The target is a bacterial GIY-YIG domain-containing protein.

Target sequence: METLYYVYVLRSLKDGMNYTGYTQNLKLRFEQHTKGKVESTKNRRPLVLIYFEGCLNQQDATHREKYLKTHYGKMYLKNRLKHWHDESSNLI

Starting minibinder sequence: MSPIEREYLDIAKMLADQATRLAEAATGRKVDPDELLSVAEDLAEEFEREGRDDLAELFSILAAEVKVYNILKAGYELPPDYEGPGAIRGLRPQ

The predicted pose of the binder on its target:
């Protein structure tokens, strides 16, 4: 069965900081965050999903989650989101 | 459409709906799907001019997410070397 393993990043509008997570079901997991069912983020709502990526296996996803939580991963993401906005007009 | 492609489209739609809600909160008016991208881009520029770099970045990200949805909704694929929001990573980078 083809399954994607998601790594995702939320931005808290309350504190301006990010939260990085991992899931096999991103839509359900984001709904859980939104409904206050996730202890680590319930007091940080509202939350905005600002990034996600799909991985073909779980080890890649957990490695990516760990990387994106590091200082280098945070800088990588900041640069990627900045450049993505600048370049997205060329996607066609 | 494969189950994975359908799941990606559903996620992209969820993010476009998120962008709509945030754009409507920021403008105080309804935002049509056809104008959502341009409104998000205009908001990013407006917040940048106001010195609100946090909100400018947020709406730039939301605009990028709307572009992904528009591409997928139209039946196109993201480029194979695409590395923005929604990229599929099957192998470690070389």

All structures and binding outcomes here are computational predictions, and none comes from an experiment.

## Round 1: positions 85 and 87

How would binding shift if the binder took on P85E/A87G? It would likely weaken, so the starting design remains the reference, the best design so far. In the binder's loop, Pro85 rests against target Tyr51 and Trp84, and Ala87 forms a backbone hydrogen bond with target Gly54. Neither replacement keeps a lasting contact, and the binder shifts position. Both changes free up the backbone, which may make the loop harder to hold in place.

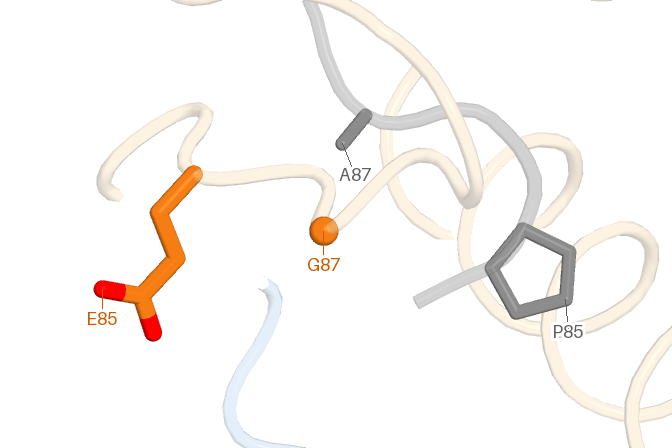
P85E/A87G with the old binder laid onto the new pose, in the close-up colours of gray for old side chains, orange for new and blue for target residues, though none is near enough to draw here. Dashes in these pictures mark polar contacts in a single prediction; only those that persist from model to model count as bonds in the text.

## Round 2: positions 82 and 85

Following Y82E/P85K, how does the binder compare with the reference? It is predicted to bind worse. Binder Tyr82 and Pro85 both lean on target Trp84, and their charged successors find no stable partner. The binder moves, and its loop loses backbone hydrogen bonds to target Phe52 and Gly54. Charged side chains probably suit this aromatic surface less well than rings do.

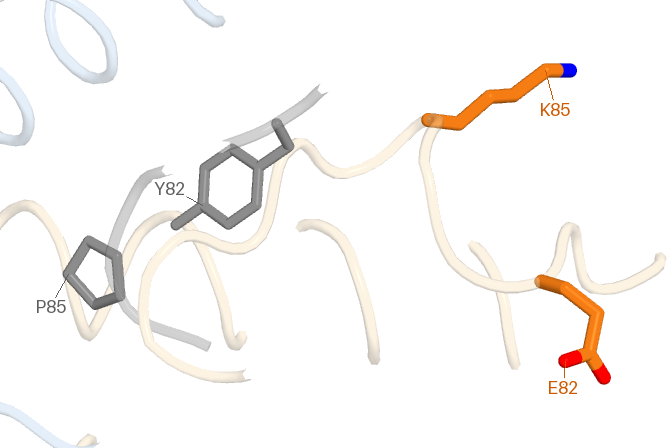
Y82E/P85K with the old binder laid onto the new pose, and no target residue near enough to draw.

## Round 3: positions 18 and 61

In what direction, if any, would Q18Y/I61T move binding? Downward, by prediction. Gln18, in the binder's first helix, touches target Val48 and Leu49 and hydrogen-bonds to the Leu49 backbone. Tyrosine reaches instead to target Phe30, Thr34 and the Leu47 backbone. In the third helix, Thr61 trades isoleucine's contacts with target Ile50 and Leu81 for Val48 and Trp84. Leaving that hydrophobic pair may cost more than the new contacts return.

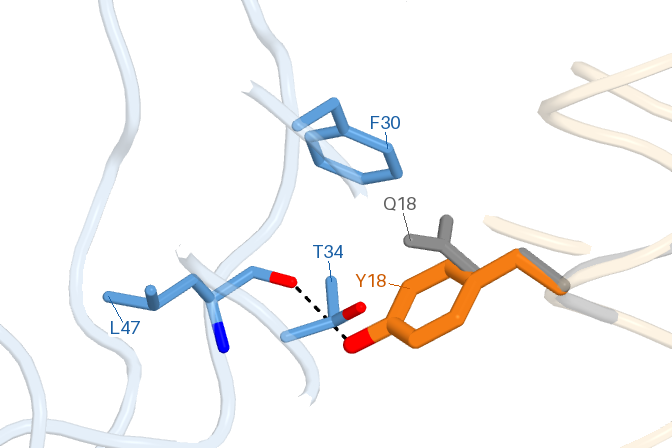
Q18Y with the old binder laid onto the new pose, beside target Phe30, Thr34 and Leu47.

## Round 4: positions 4 and 7

Which way is I4V/E7D predicted to shift affinity? Neither way; it is likely unchanged, and the reference stays. Both replacements shorten a first-helix side chain while keeping its chemistry. Val4 still meets target Glu2 and Leu4, and Asp7 retains the hydrogen bond to target Tyr6, so a little less reach seems tolerable.

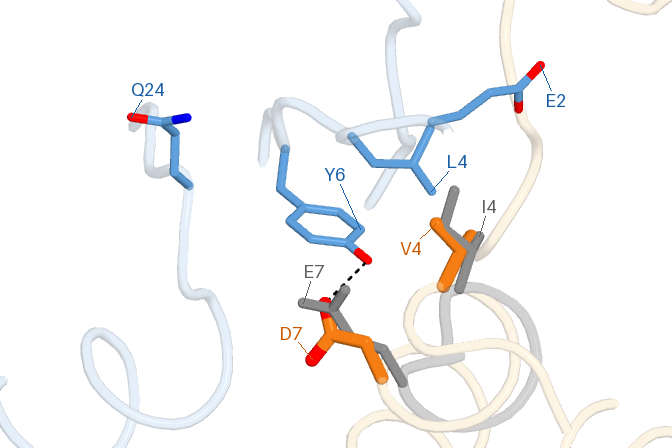
I4V/E7D beside target Glu2, Leu4, Tyr6 and Gln24.

## Round 5: positions 82 and 88

Does Y82H/I88T belong under stronger binder, weaker binder or no change? Weaker binder, as modelled. His82 loses tyrosine's contact with target Trp84, and Thr88 touches target Gly54 where isoleucine lies against Leu56. The binder's loop also gives up backbone hydrogen bonds from Ala87 and Arg89. Smaller, more polar side chains may seat it less securely.

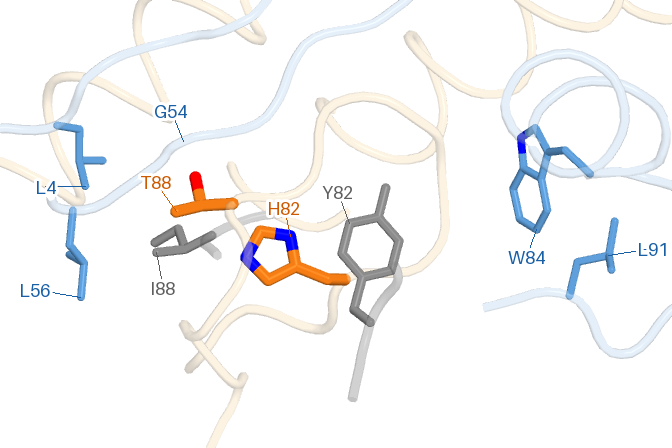
Y82H/I88T among target Leu4, Gly54, Leu56, Trp84 and Leu91.

## Round 6: positions 83 and 92

Would you expect E83D/R92Q to make a better or a worse binder? Neither; predicted binding stays comparable, and the pair is not kept. Binder position 83 hydrogen-bonds to target Arg80 through its backbone, which aspartate does just as glutamate does. Binder Arg92 only grazes target Asp60 and His63, so little appears lost when glutamine makes no lasting contact.

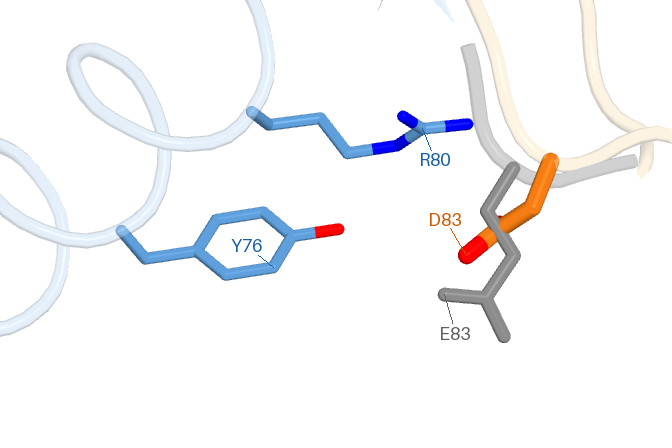
E83D beside target Tyr76 and Arg80.

## Round 7: positions 65 and 89

How would binding shift with E65P/R89N? It would likely weaken. Binder Arg89 forms a salt bridge with target Glu53 and backbone hydrogen bonds with Gly54 and Leu56, despite lying near the positive target Arg64 and Arg80. Asparagine hydrogen-bonds to Glu53 and Gly54 but cannot pair charges. Binder Glu65 hardly reaches the target, yet proline there could distort the third helix, so either replacement may be responsible.

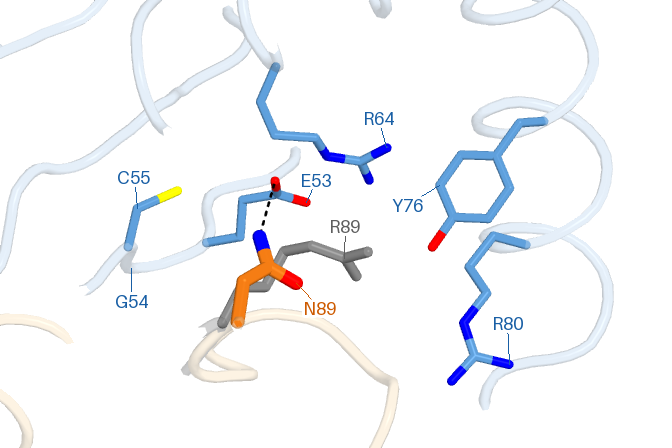
R89N near target Glu53, Gly54, Cys55, Arg64 and Arg80.

## Round 8: positions 18 and 61

After Q18A/I61F, how does the binder compare with the reference? It is expected to bind worse. Ala18 is too short to keep glutamine's contacts with target Val48 and Leu49. Phe61 still meets target Ile50 and Leu81, though a rigid ring may fit them differently. The emptied space at binder position 18 is a plausible cost, but its effect cannot be separated from the ring's.

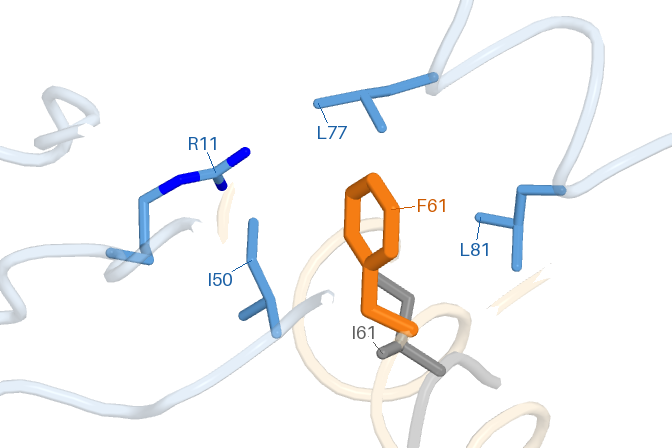
I61F beside target Arg11, Ile50, Leu77 and Leu81.

## Round 9: positions 14 and 86

In what direction, if any, would M14Y/G86M move binding? Probably downward. Met14, in the binder's first helix, spans target Lys27 and Phe30, whereas tyrosine keeps only Lys27. In the loop, Met86 touches target Phe52 but loses glycine's backbone hydrogen bond to it. The stiffer tyrosine may fit poorly, or the loop may accommodate a long side chain badly.

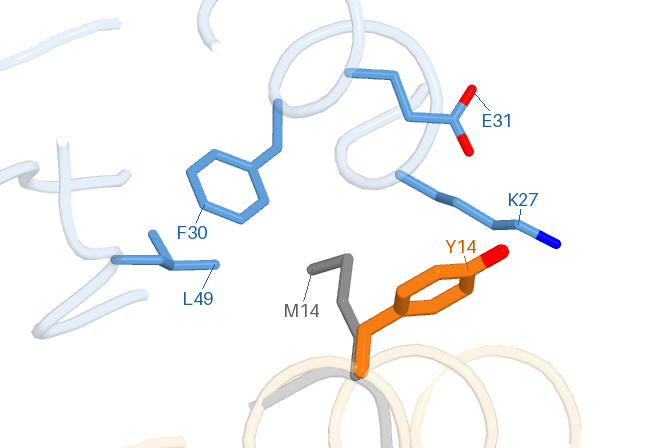
M14Y beside target Lys27, Phe30, Glu31 and Leu49.

## Round 10: positions 4 and 18

Which way is I4K/Q18L predicted to shift affinity? Downward; it likely drops sharply. The variant cannot be placed on the target with any confidence, so there are no new contacts to explain the result. Lysine puts a charge where binder Ile4 meets target Glu2 and Leu4, and leucine lacks the amide with which binder Gln18 can bond to the target's Leu49 backbone.

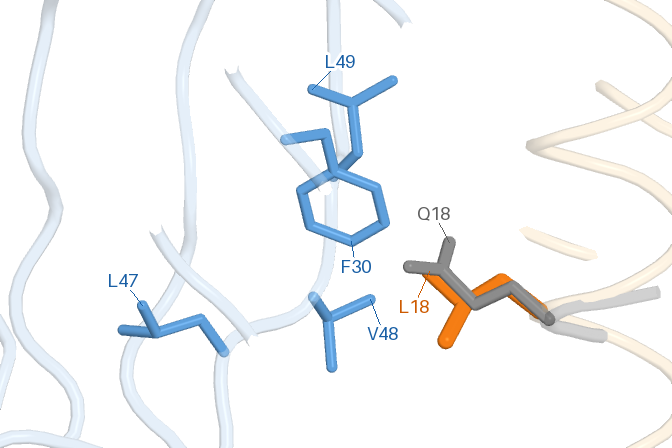
Q18L laid onto the earlier design's pose, near target Phe30, Leu47, Val48 and Leu49.

## Round 11: positions 7 and 89

Is E7Y/R89M a case of stronger binder, weaker binder or no change? Weaker binder, by prediction. Tyr7 gives up glutamate's hydrogen bond to target Tyr6 but gains others to Asn25 and the backbone of Leu26 and Lys27. Met89 lies against target Glu53 and Arg80, without arginine's salt bridge or backbone bonds. The losses in the binder's loop may outweigh the gains along its helix.

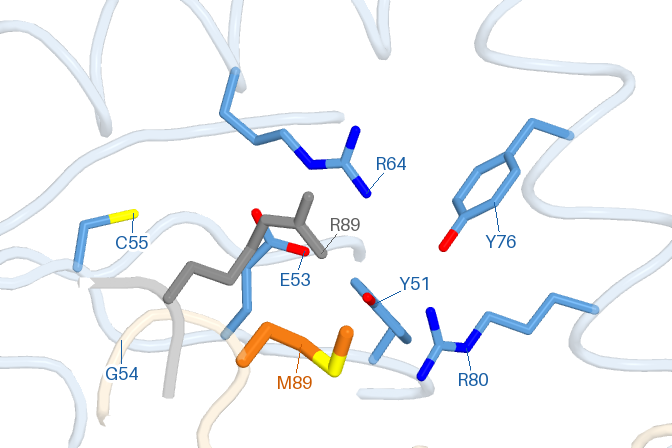
R89M near target Glu53, Gly54, Arg64 and Arg80.

## Round 12: positions 79 and 89

Would you expect P79F/R89Q to make a better or a worse binder? A worse binder, as computed. Phe79 loses proline's contact with target Leu91, and Gln89 keeps none of arginine's interactions. The binder shifts, and its Pro85 leaves target Tyr51 and Trp84. Removing a backbone constraint and a charge pair together plausibly unseats the loop.

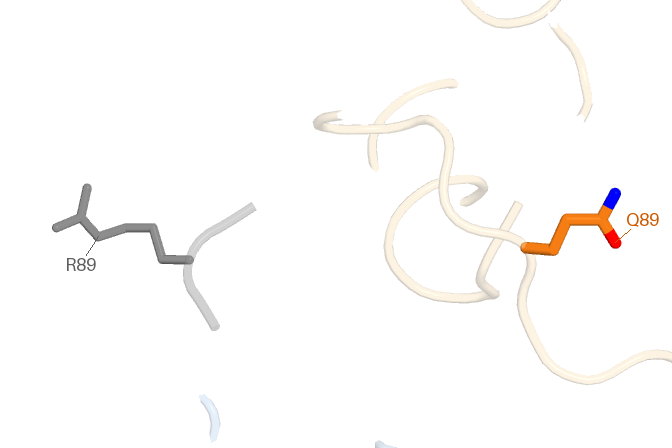
R89Q with the old binder laid onto the new pose, and no target residue near enough to draw.

## Round 13: positions 11 and 61

How would binding shift if the binder took on I11W/I61W? It would likely weaken greatly. Binder Ile11 nestles among target Tyr6, Leu26 and Phe52; tryptophan drops Leu26, reaches Leu4 and hydrogen-bonds to Tyr6. Trp61 adds target Trp84 and His85 to Ile50 and Leu81. However, binder Ile4 and Glu7 lose packing against the target, which suggests that the bulky rings wedge part of the interface apart.

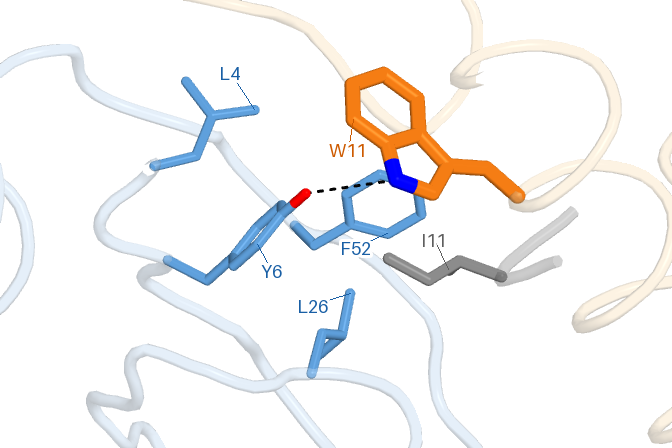
I11W among target Leu4, Tyr6, Leu26 and Phe52.

## Round 14: positions 65 and 87

Following E65Q/A87F, how does the binder compare with the reference? It is predicted to bind better and becomes the new reference, carrying both replacements forward. Binder Glu65 only brushes the target, but Gln65 hydrogen-bonds to the backbone of target Leu49. An amide can donate to a backbone carbonyl, which a carboxylate cannot. Phe87 keeps alanine's backbone bond to target Gly54 and adds no lasting contact. The new hydrogen bond is the visible gain, though neither replacement is tested alone.

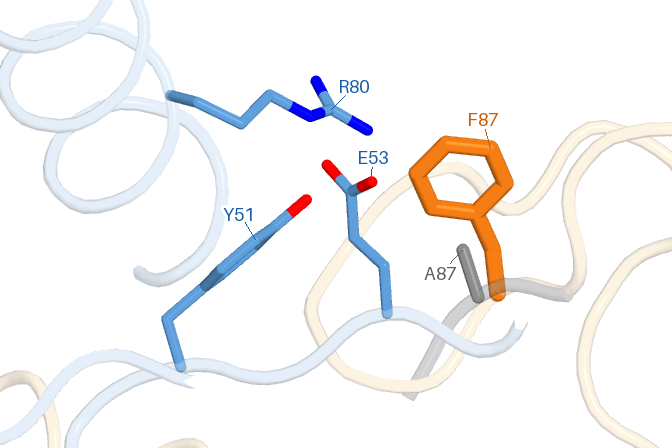
A87F beside target Tyr51, Glu53 and Arg80.

## Round 15: positions 12 and 86

In what direction, if any, would A12F/G86P move binding? No direction; predicted binding stays put, and so does the reference. In the binder's first helix, Phe12 reaches target Phe52, which alanine does not. Pro86 also touches Phe52 but loses glycine's backbone hydrogen bond to it, and proline has no backbone NH to donate. A gain and a loss may be cancelling.

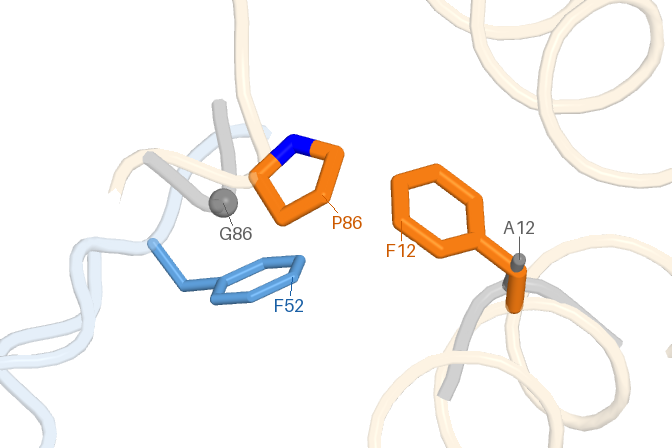
A12F/G86P beside target Phe52.

## Round 16: positions 60 and 87

Which way is S60T/F87H predicted to shift affinity? Neither way; it is likely unchanged, and the pair is set aside. Thr60, in the binder's third helix, meets target His85 as serine does. His87 preserves the backbone hydrogen bond to target Gly54, suggesting that this loop position does not need phenylalanine in particular.

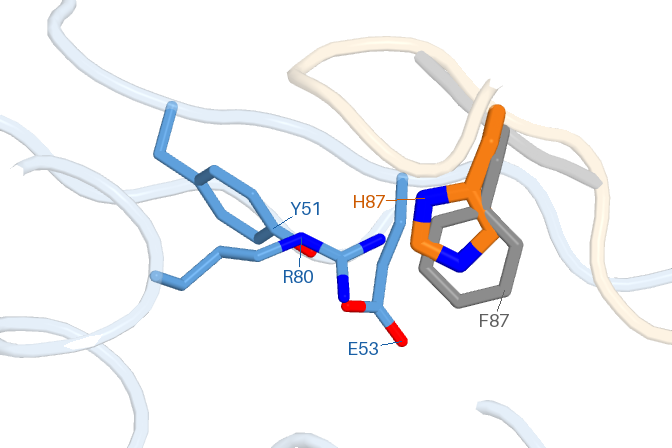
F87H beside target Tyr51, Glu53 and Arg80.

## Round 17: positions 18 and 89

Does Q18F/R89M sort as stronger binder, weaker binder or no change? Weaker binder, as modelled. Phe18 meets target Phe30 and Val48 but loses the hydrogen bond to the Leu49 backbone. Met89 merely skims target Gly54, and the salt bridge to Glu53 is gone. Every variant lacking binder Arg89 fares worse, which points to that residue's value, although each carries a second change.

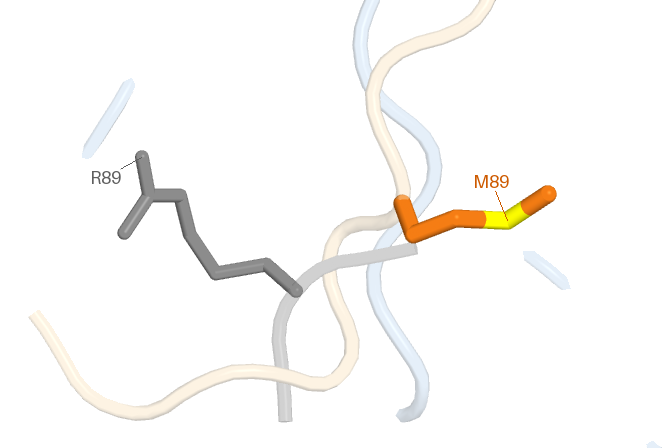
R89M with the old binder laid onto the new pose, and no target residue near enough to draw.

## Round 18: positions 18 and 83

Would you expect Q18M/E83W to make a better or a worse binder? Neither; predicted binding is comparable, and the reference stands. Met18 forfeits the hydrogen bond to target Leu49 but fits along Phe30, Val48 and Leu49. Trp83 keeps the backbone bond to target Arg80 and adds packing with Arg80 and Trp84. Glutamine's hydrogen bond thus seems dispensable, perhaps because methionine has a similar unbranched shape or because Trp83 compensates.

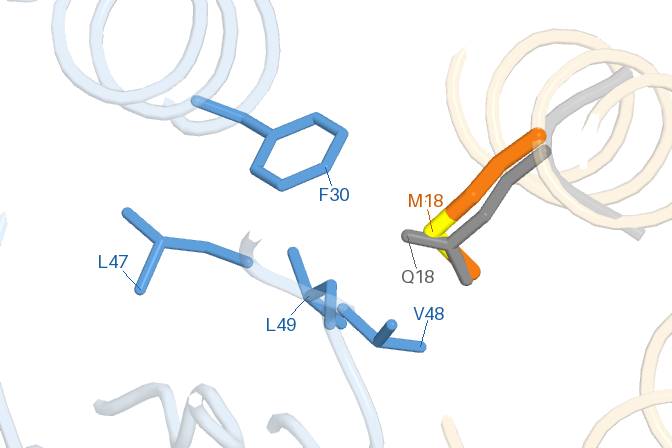
Q18M beside target Phe30, Leu47, Val48 and Leu49.

## Round 19: positions 12 and 64

How would binding shift with A12F/A64R? It would probably strengthen, and both replacements are kept. Phe12 again reaches target Phe52, this time with binder Gly86 intact, and binder Tyr8 regains contact with target Leu4 and Tyr6. In the third helix, arginine takes over alanine's contact with target Trp84, where its long side chain may cover more of the ring. Since A12F brings no net gain alongside G86P, either that proline masks its benefit or A64R supplies the improvement.

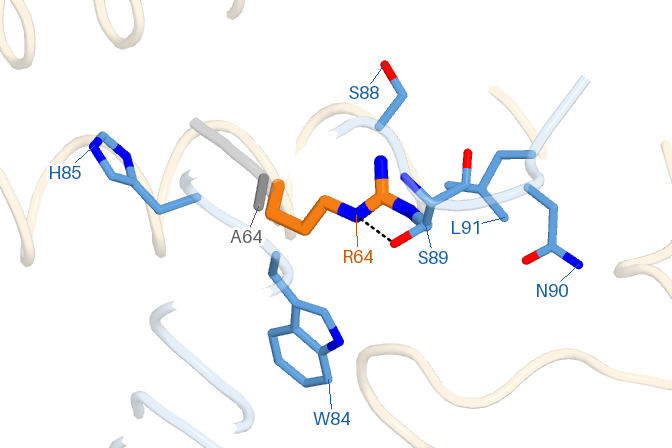
A64R near target Trp84, His85, Ser88 and Leu91.

## The resulting design

The best design overall carries A12F/A64R/E65Q/A87F. It is predicted to bind far better than the starting design, with a confidently modelled interface.

Final sequence: MSPIEREYLDIFKMLADQATRLAEAATGRKVDPDELLSVAEDLAEEFEREGRDDLAELFSILARQVKVYNILKAGYELPPDYEGPGFIRGLRPQ

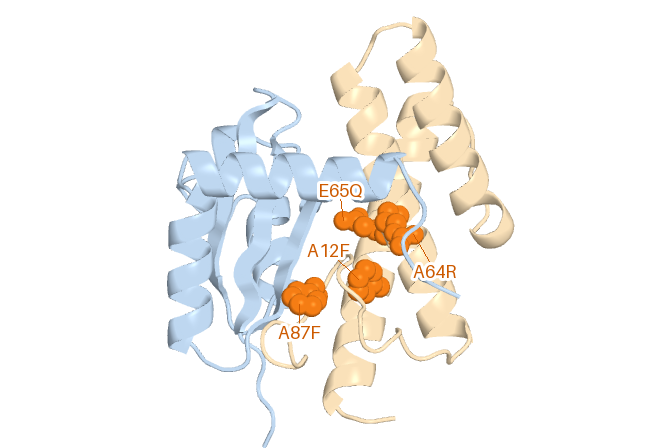
The whole final complex, with the target pale blue, the binder pale orange and side chains that differ from the start as orange spheres.

## What this target wants from a binder

All replacements come in pairs, so preferences at single positions are inferences. In the binder's first helix, the predictions favor hydrophobic cover of target Tyr6, Leu26, Phe30 and Phe52, supplied by Tyr8, Ile11, Phe12 and Met14. They accept isoleucine or valine at position 4, a small acid at 7, and a long, unbranched glutamine or methionine at 18.

In the third helix, they favor Ile61 against target Ile50 and Leu81, a hydrogen-bond donor such as Gln65 for the target's Leu49 backbone, and possibly Arg64 over target Trp84.

In the loop, they favor keeping Tyr82, Pro85 and Ile88, the backbone hydrogen bonds from positions 86 and 87 to target Phe52 and Gly54, and Arg89 paired with target Glu53. Position 83 tolerates quite different side chains, and 87 accepts phenylalanine or histidine.

The predictions disfavor tryptophan at 11 and 61 together, charges in place of Pro85, uncharged substitutes for Arg89, and aromatic, branched or very short side chains at 18. Added contacts are no guarantee of better predicted binding, especially when they come at the expense of existing ones.